Student: The target is a bacterial carboxymuconolactone decarboxylase protein: MNAERYERGARMLAAVDGVAGLEVVETLAKSFPDFARYVVEFPFGDIYTREGLGLRERELATVAALCALGNALSQLRVHVHAALHVGCKPGEVVEVVMQMAVYAGFPAALNGLSVVREVFAETGIQLPLD

The starting binder is a nanobody: QVQLQESGGGLVQPGSSLRLSCAASGFDFELFEMHWVRQAPGKGPEWVSSIAINNDYANYATSVKGRFSISRDNPSKTLYLQMNSLRPEDSAVYYCAREGSGYKPPSELNFDYRGQGTQVTVSS

Computed backbone of the complex, before any changes:
Amino acid sequence: MNAERYERGARMLAAVDGVAGLEVVETLAKSFPDFARYVVEFPFGDIYTREGLGLRERELATVAALCALGNALSQLRVHVHAALHVGCKPGEVVEVVMQMAVYAGFPAALNGLSVVREVFAETGIQLPLD
Amino acid sequence: QVQLQESGGGLVQPGSSLRLSCAASGFDFELFEMHWVRQAPGKGPEWVSSIAINNDYANYATSVKGRFSISRDNPSKTLYLQMNSLRPEDSAVYYCAREGSGYKPPSELNFDYRGQGTQVTVSS
Repeated sequence: MNAERYERGARMLAAVDGVAGLEVVETLAKSFPDFARYVVEFPFGDIYTREGLGLRERELATVAALCALGNALSQLRVHVHAALHVGCKPGEVVEVVMQMAVYAGFPAALNGLSVVREVFAETGIQLPLD
Repeated sequence: QVQLQESGGGLVQPGSSLRLSCAASGFDFELFEMHWVRQAPGKGPEWVSSIAINNDYANYATSVKGRFSISRDNPSKTLYLQMNSLRPEDSAVYYCAREGSGYKPPSELNFDYRGQGTQVTVSS
């Protein structure tokens, strides 16, 4: 009985990744209903709703973490879109990914920049940035 | 039901300014990226500008960059387009549009709802 937790999470998911995020979770729920609920309730319902960090800062940190992992590029793509959705500037996203060359190495950063280039094309952002 | 209603268009001289408004209802406006699209007579629709769910990031077509400014007021569920230094080639019906699902460039115009439009005519 976690209707409030789920509803809070679903609103936050929509705020972070829009209607597309809700649709992905609905599709996931058809195959893995418990895991879909966990995706909504914990990251978005419990963590992202905390007041200590705004959504822009949370998405930049998430982009950094996923880039540095090196094996989460599909999730990195989602969160580059989410960063733009919550109002991060394209330059901020690029800077975060470039910074990972320092901490995760050039291969991780180059793979991350490839994801950034693809998302920017999907959102109408021209490179190089002005 | 989703409704978008544009207003603020008119007939103006080159170099003038206009401010368009779009009143949104029937959905949680604050959760959606929003866009302006225009269509001149006899031409296909053209994307003009996009804005995040807040006023922290906006994007513009090259043809209007530096002259147009998109903004939103989430409490009043209203989207705006400030158009400065208007040119005859800006003459069009202007529509506000809600971001649709899927990751498509705004130039592909993959929006799920748009309003009826407001006419902007720039002529001497």

Where do they meet?

Tutor: The site spans helical target residues from R11 to V24, another helix around H81 and H85, the loop from G87 to K89, and the stretch from E122 to Q126. The binder's CDR1 lies against A15 and V19, CDR2 follows H85 through P90, and CDR3 reaches A20, H81 and E122. Numbering is sequential along each chain, not by an antibody scheme. All structures and outcomes here are computed predictions, not assay results.

Student: Each trial builds on the best design so far, the template. Is predicted binding worse or better with N54→D/Y103→F?

Tutor: Far worse. In the template, binder N54 hydrogen-bonds to the backbone of target V86, while Y103 bonds to target D17 and rests against A20, H81 and E122. The variant has no reliable pose. Both mutations remove a hydrogen-bond donor, which may matter, but their effects cannot be separated.

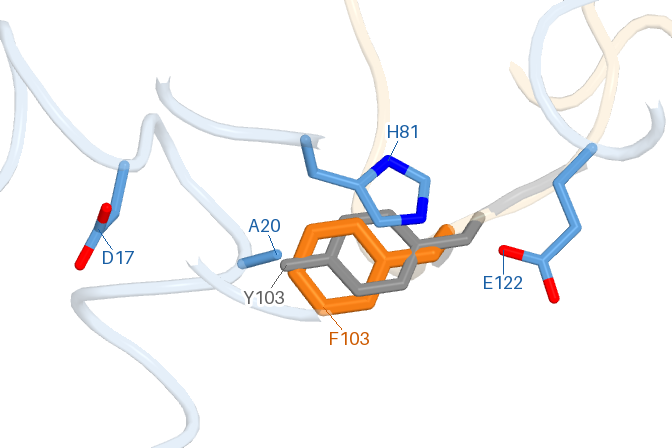
Y103→F beside target D17, A20, H81 and E122, with the old side chain gray, the new one orange and target residues blue. These views use one predicted model apiece and draw its polar contacts as dashes; the text follows the consensus of the predictions, so the two can differ.

Student: Does F32→L make this binder stickier to the target?

Tutor: No, it is predicted to be about equally sticky. Phenylalanine lies against target V19, which the smaller leucine only grazes. Binder E99 gains contact with V19, including a hydrogen bond to its backbone, and P106 meets target G124, perhaps compensating. The template keeps F32.

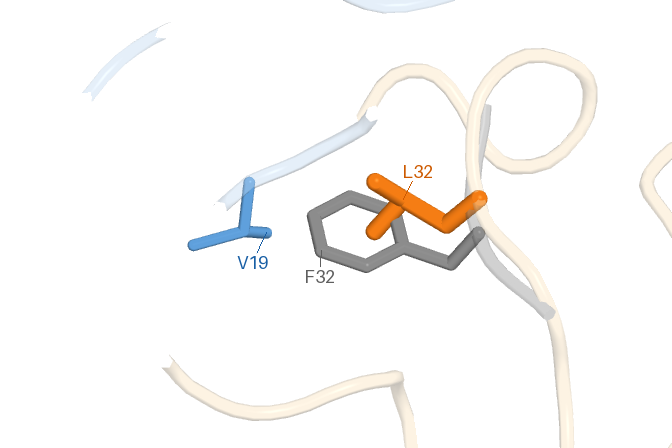
F32→L beside target V19.

Student: Should L31→Y/D56→S be considered a downgrade from the template?

Tutor: Yes, a predicted downgrade. Tyrosine extends leucine's contact with target A15 to R11 and A14, and its backbone bonds to H85. Serine keeps aspartate's contact with target G87 but loses target R56. This trial alone cannot say which mutation costs more.

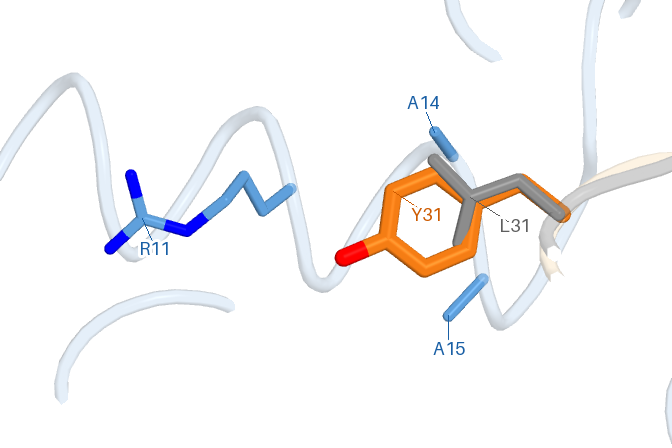
L31→Y beside target R11, A14 and A15.

Student: True or false: Y103→V binds less tightly than the template.

Tutor: True, it is modelled as binding less tightly. Valine still touches target H81 and E122, but loses A20 and the hydrogen bond to D17. This CDR3 position seems to need more reach than a short, branched side chain offers.

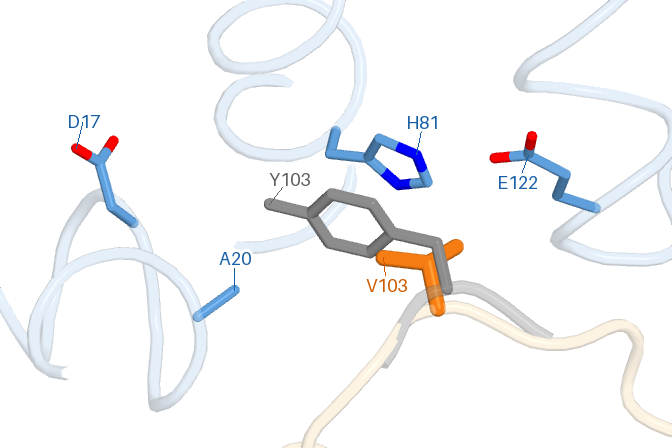
Y103→V beside target D17, A20, H81 and E122.

Student: What's the verdict on L31→Y alone?

Tutor: Neutral, with predicted binding about unchanged, so it is not kept. Tyrosine again adds target R11, A14 and a backbone bond to H85 to the A15 contact, to no evident benefit. That suggests the earlier pair suffers from D56→S, alone or in combination.

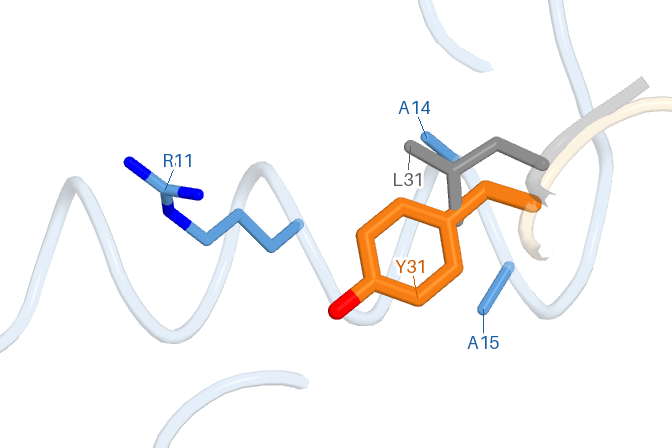
L31→Y with target R11, A14 and A15.

Student: Does D56→G make the binder bind better?

Tutor: Yes, predicted binding goes up, and this becomes the template. Aspartate rests against target R56 and G87, whereas glycine only brushes G87 and K89, so the contacts don't explain the gain. Glycine's backbone freedom may help CDR2 settle against the target loop in a way serine would not.

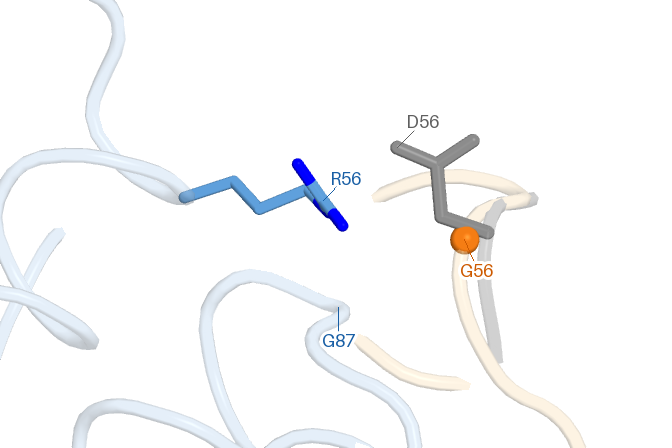
Binder D56→G beside target R56 and G87.

Student: Is binding worse or better with L31→I/Y103→W?

Tutor: Better in the prediction, and both mutations enter the template. Isoleucine touches target A15 as leucine does. Tryptophan keeps target A20 and H81 and trades E122 for V78, while a salt bridge from binder K65 to target D130 disappears. The larger ring plausibly covers this partly hydrophobic surface better, but neither mutation can take sole credit.

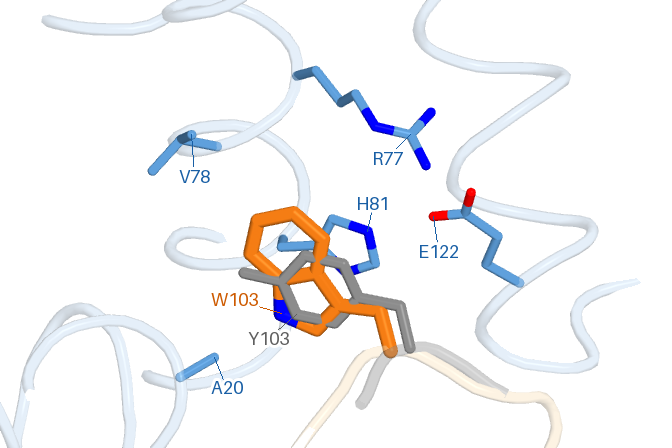
Y103→W among target A20, R77, V78, H81 and E122.

Student: Does Y57→V make the binder stickier?

Tutor: No, it is predicted to be far less sticky. The tyrosine in CDR2 spreads across target G87, K89, P90 and I125, and with valine no dependable binding arrangement emerges. Valine is probably too small to bridge those two segments of the target.

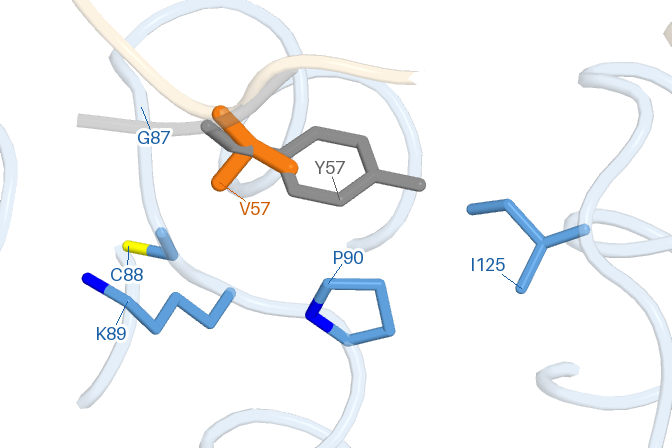
Y57→V laid onto the earlier design's pose, near target G87, K89, P90 and I125.

Student: Should we count W103→N as a downgrade?

Tutor: Yes, a computed downgrade. Tryptophan touches target A20, V78 and H81, while asparagine keeps only H81, to which it also hydrogen-bonds. Together with valine's result, this suggests that broad coverage matters more here than one polar bond.

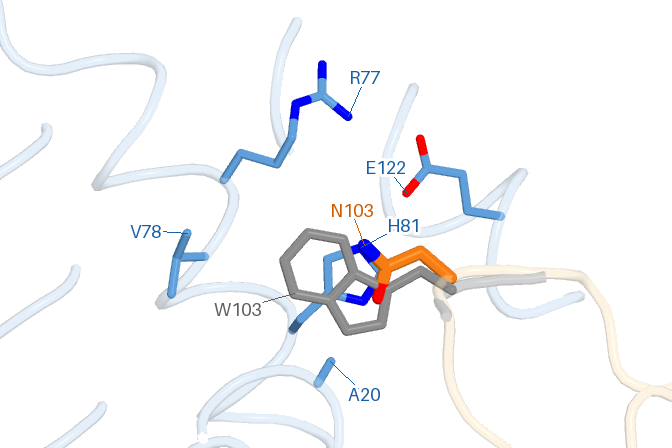
W103→N among target A20, R77, V78, H81 and E122.

Student: True or false: A52→E/Y57→F binds less tightly than the template.

Tutor: True, and the predicted loss is large. Binder A52 sits at the edge of contact with target L84 through G87, and Y57 covers G87, K89, P90 and I125. The variant cannot be placed with confidence. Glutamate may force bulk and charge into a tight space, though the loss of tyrosine's hydroxyl could also contribute.

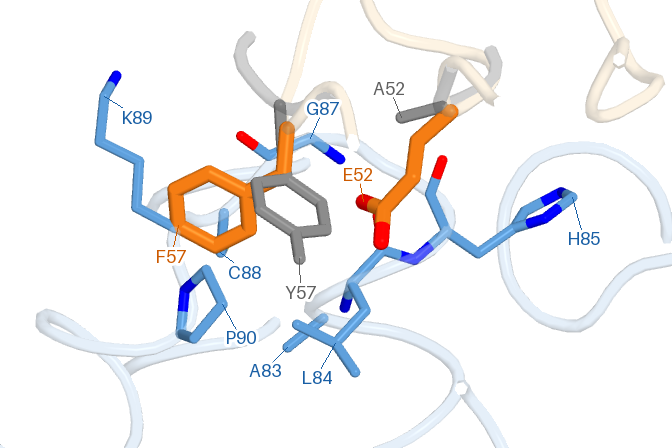
A52→E/Y57→F laid onto the earlier design's pose, near target L84, H85, G87, K89 and P90.

Student: What's the verdict on I53→H?

Tutor: Unfavourable, with much weaker predicted binding. Isoleucine nestles against target A15, H85 and V86, and its backbone hydrogen-bonds to that of H85. Histidine yields no trustworthy pose. Its flat, polar ring may fit poorly there and disturb the backbone pairing.

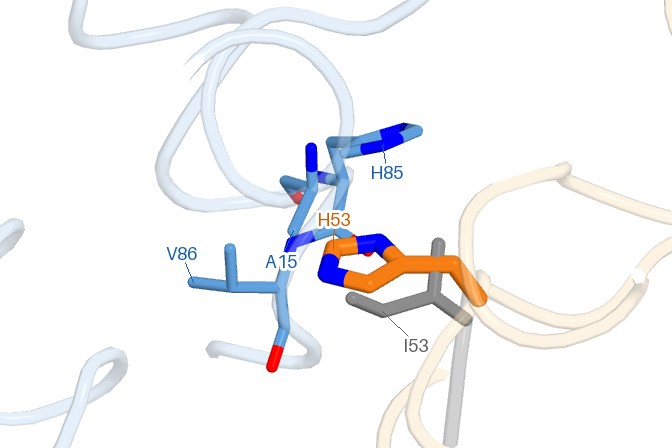
I53→H laid onto the earlier design's pose, near target A15, H85 and V86.

Student: Does F32→I improve binding?

Tutor: No, it is predicted to bind worse. Phenylalanine's contact with target V19 goes, and isoleucine finds no lasting replacement. Binder P106 gains target G124, but G56 loses a backbone hydrogen bond to target K89. Since leucine is tolerated, isoleucine's branching next to the backbone may be the difficulty.

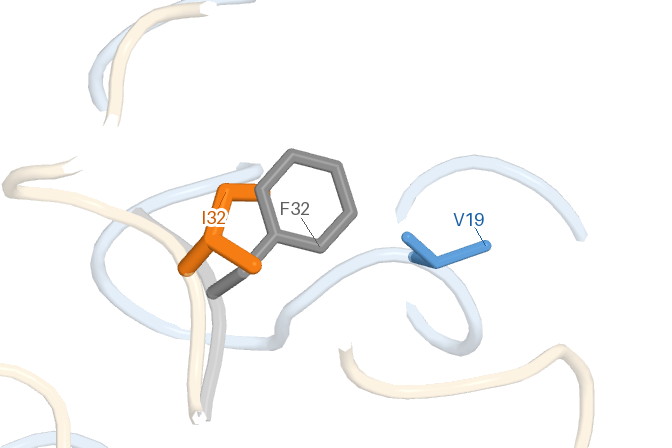
F32→I beside target V19.

Student: Is binding worse or better with P106→V?

Tutor: Better, as modelled, and V106 joins the template. Valine keeps proline's contact with target T123 and adds a backbone-to-backbone hydrogen bond with E122. Proline has no amide hydrogen to donate, so supplying one likely helps. Binder T62 also gains contact with target Q126.

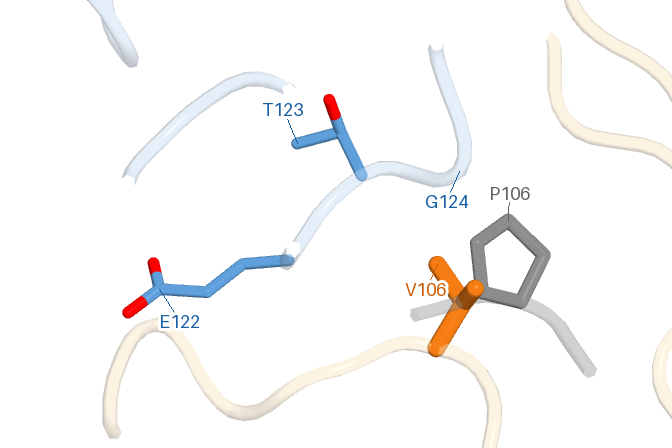
P106→V beside target E122, T123 and G124.

Student: Does I31→L/N54→T make the binder stickier?

Tutor: No, far less sticky by prediction. Leucine keeps isoleucine's contacts with target R11 and A15, but threonine loses asparagine's bond to the V86 backbone and only skims V86 and G87. Binder E99 also lets go of target V19 and H85, while binder E33 takes up H85. That rearrangement may be costly, but neither mutation can be singled out.

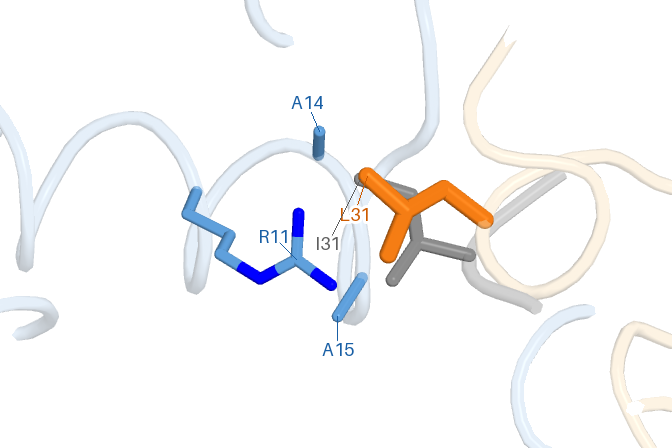
I31→L beside target R11, A14 and A15.

Student: Is N54→T/Y57→F a downgrade from the template?

Tutor: No, the prediction is essentially a lateral move, and the template stays. Threonine again loses the bond to target V86. Phenylalanine keeps target L84, G87, P90 and I125, losing only K89. Tolerance of this pair casts suspicion on A52→E and I31→L in the earlier pairs, although mutations can behave differently in combination.

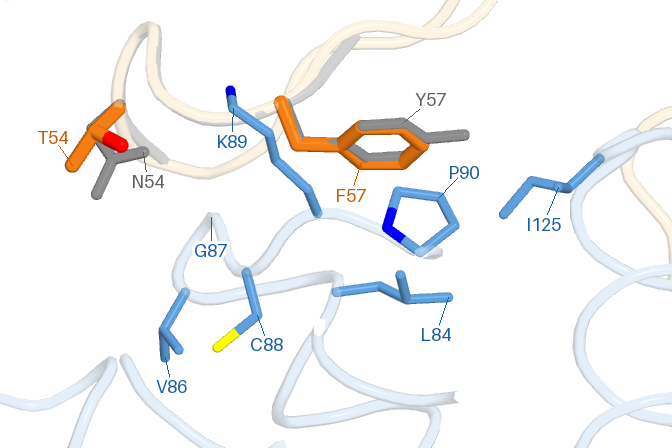
N54→T/Y57→F near target L84, V86, G87, K89, P90 and I125.

Student: True or false: S101→D binds less tightly than the template.

Tutor: True, it is expected to bind far less tightly. This CDR3 serine touches target V19 and E23 and hydrogen-bonds to E23. Aspartate puts a negative charge beside that glutamate, so repulsion is the likely cause. The contact between binder T62 and target Q126 also goes.

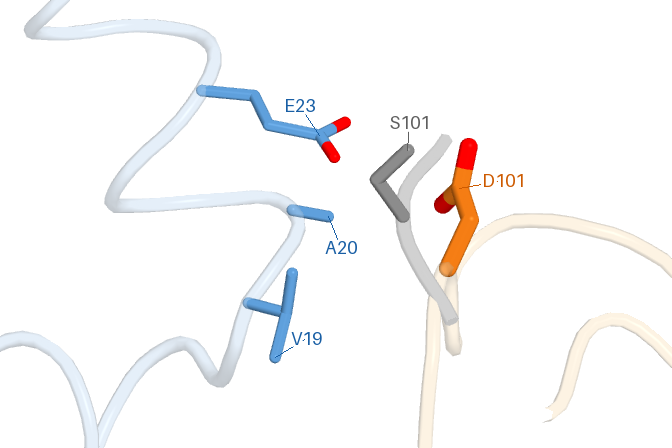
S101→D beside target V19, A20 and E23.

Student: What's the verdict on G56→D/P105→R?

Tutor: Neutral. Computed binding is about unchanged, and neither is kept. Aspartate retains glycine's backbone bond to target K89 and adds contact with G87. Arginine lies against target E122 as proline does, with no salt bridge evident. It might offset the loss of glycine, or glycine might matter less in this template.

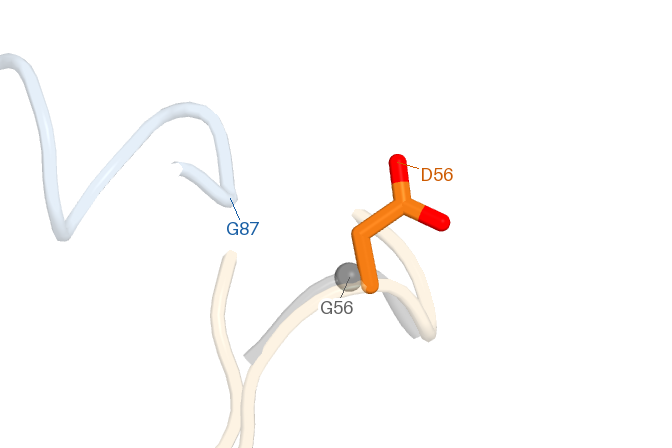
G56→D beside target G87.

Student: Does N54→W make the binder bind better?

Tutor: No, predicted binding is worse. Tryptophan keeps a hydrogen bond to the target V86 backbone and adds contact with target R56, V86 and G87, but binder Y57 loses target L84. The bulky ring may gain its contacts by unsettling the rest of CDR2.

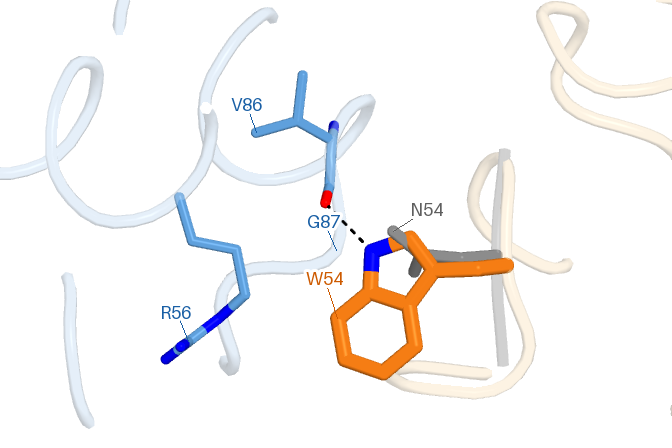
N54→W beside target R56, V86 and G87.

Student: Which design comes out best overall?

Tutor: The one carrying L31→I/D56→G/Y103→W/P106→V, which is predicted to bind far better than the start and has a confidently modelled interface. Its sequence is: QVQLQESGGGLVQPGSSLRLSCAASGFDFEIFEMHWVRQAPGKGPEWVSSIAINNGYANYATSVKGRFSISRDNPSKTLYLQMNSLRPEDSAVYYCAREGSGWKPVSELNFDYRGQGTQVTVSS

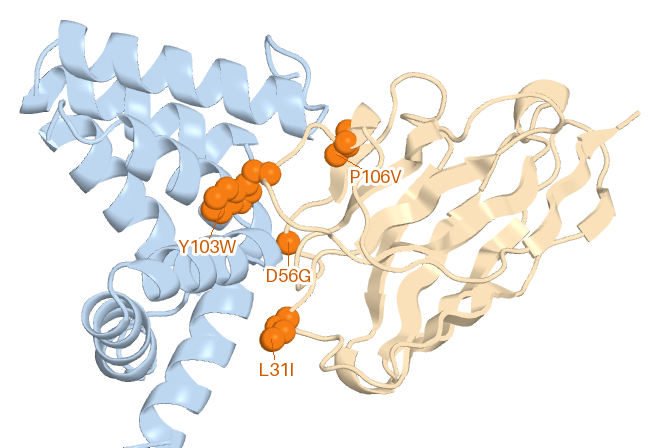
The whole final complex, with the target pale blue, the binder pale orange and the side chains that differ from the start as orange spheres.

Student: So what does this target want from a binder?

Tutor: In CDR2, the predictions favour a close fit along target H85 through P90. That means hydrophobic I53, with its backbone paired to H85, and an aromatic ring at 57, whose hydroxyl appears dispensable. Position 52 is probably best left small, and glycine suits 56. N54 bonds to the target V86 backbone, though threonine is tolerated in one pairing.

In CDR3, they favour a large aromatic at 103, where tryptophan finally covers target A20, G21, V24, V78 and H81. They also favour a small hydrogen-bond donor at 101 facing target E23, and a backbone amide at 106 free to pair with E122. Binder E99 links target V19 and H85.

In CDR1, they favour I31 against target R11 and A15, and F32 against V19. Binder D28 and E30 form salt bridges with target R11, and W47, N59 and T62 meet the stretch from T123 to Q126, though no trial mutates them.

The predictions argue against negative charge at 101 and probably 52, short side chains at 57 or 103, histidine at 53, tryptophan at 54 and isoleucine at 32. Extra contacts alone, as with tyrosine at 31, are no promise of better predicted binding.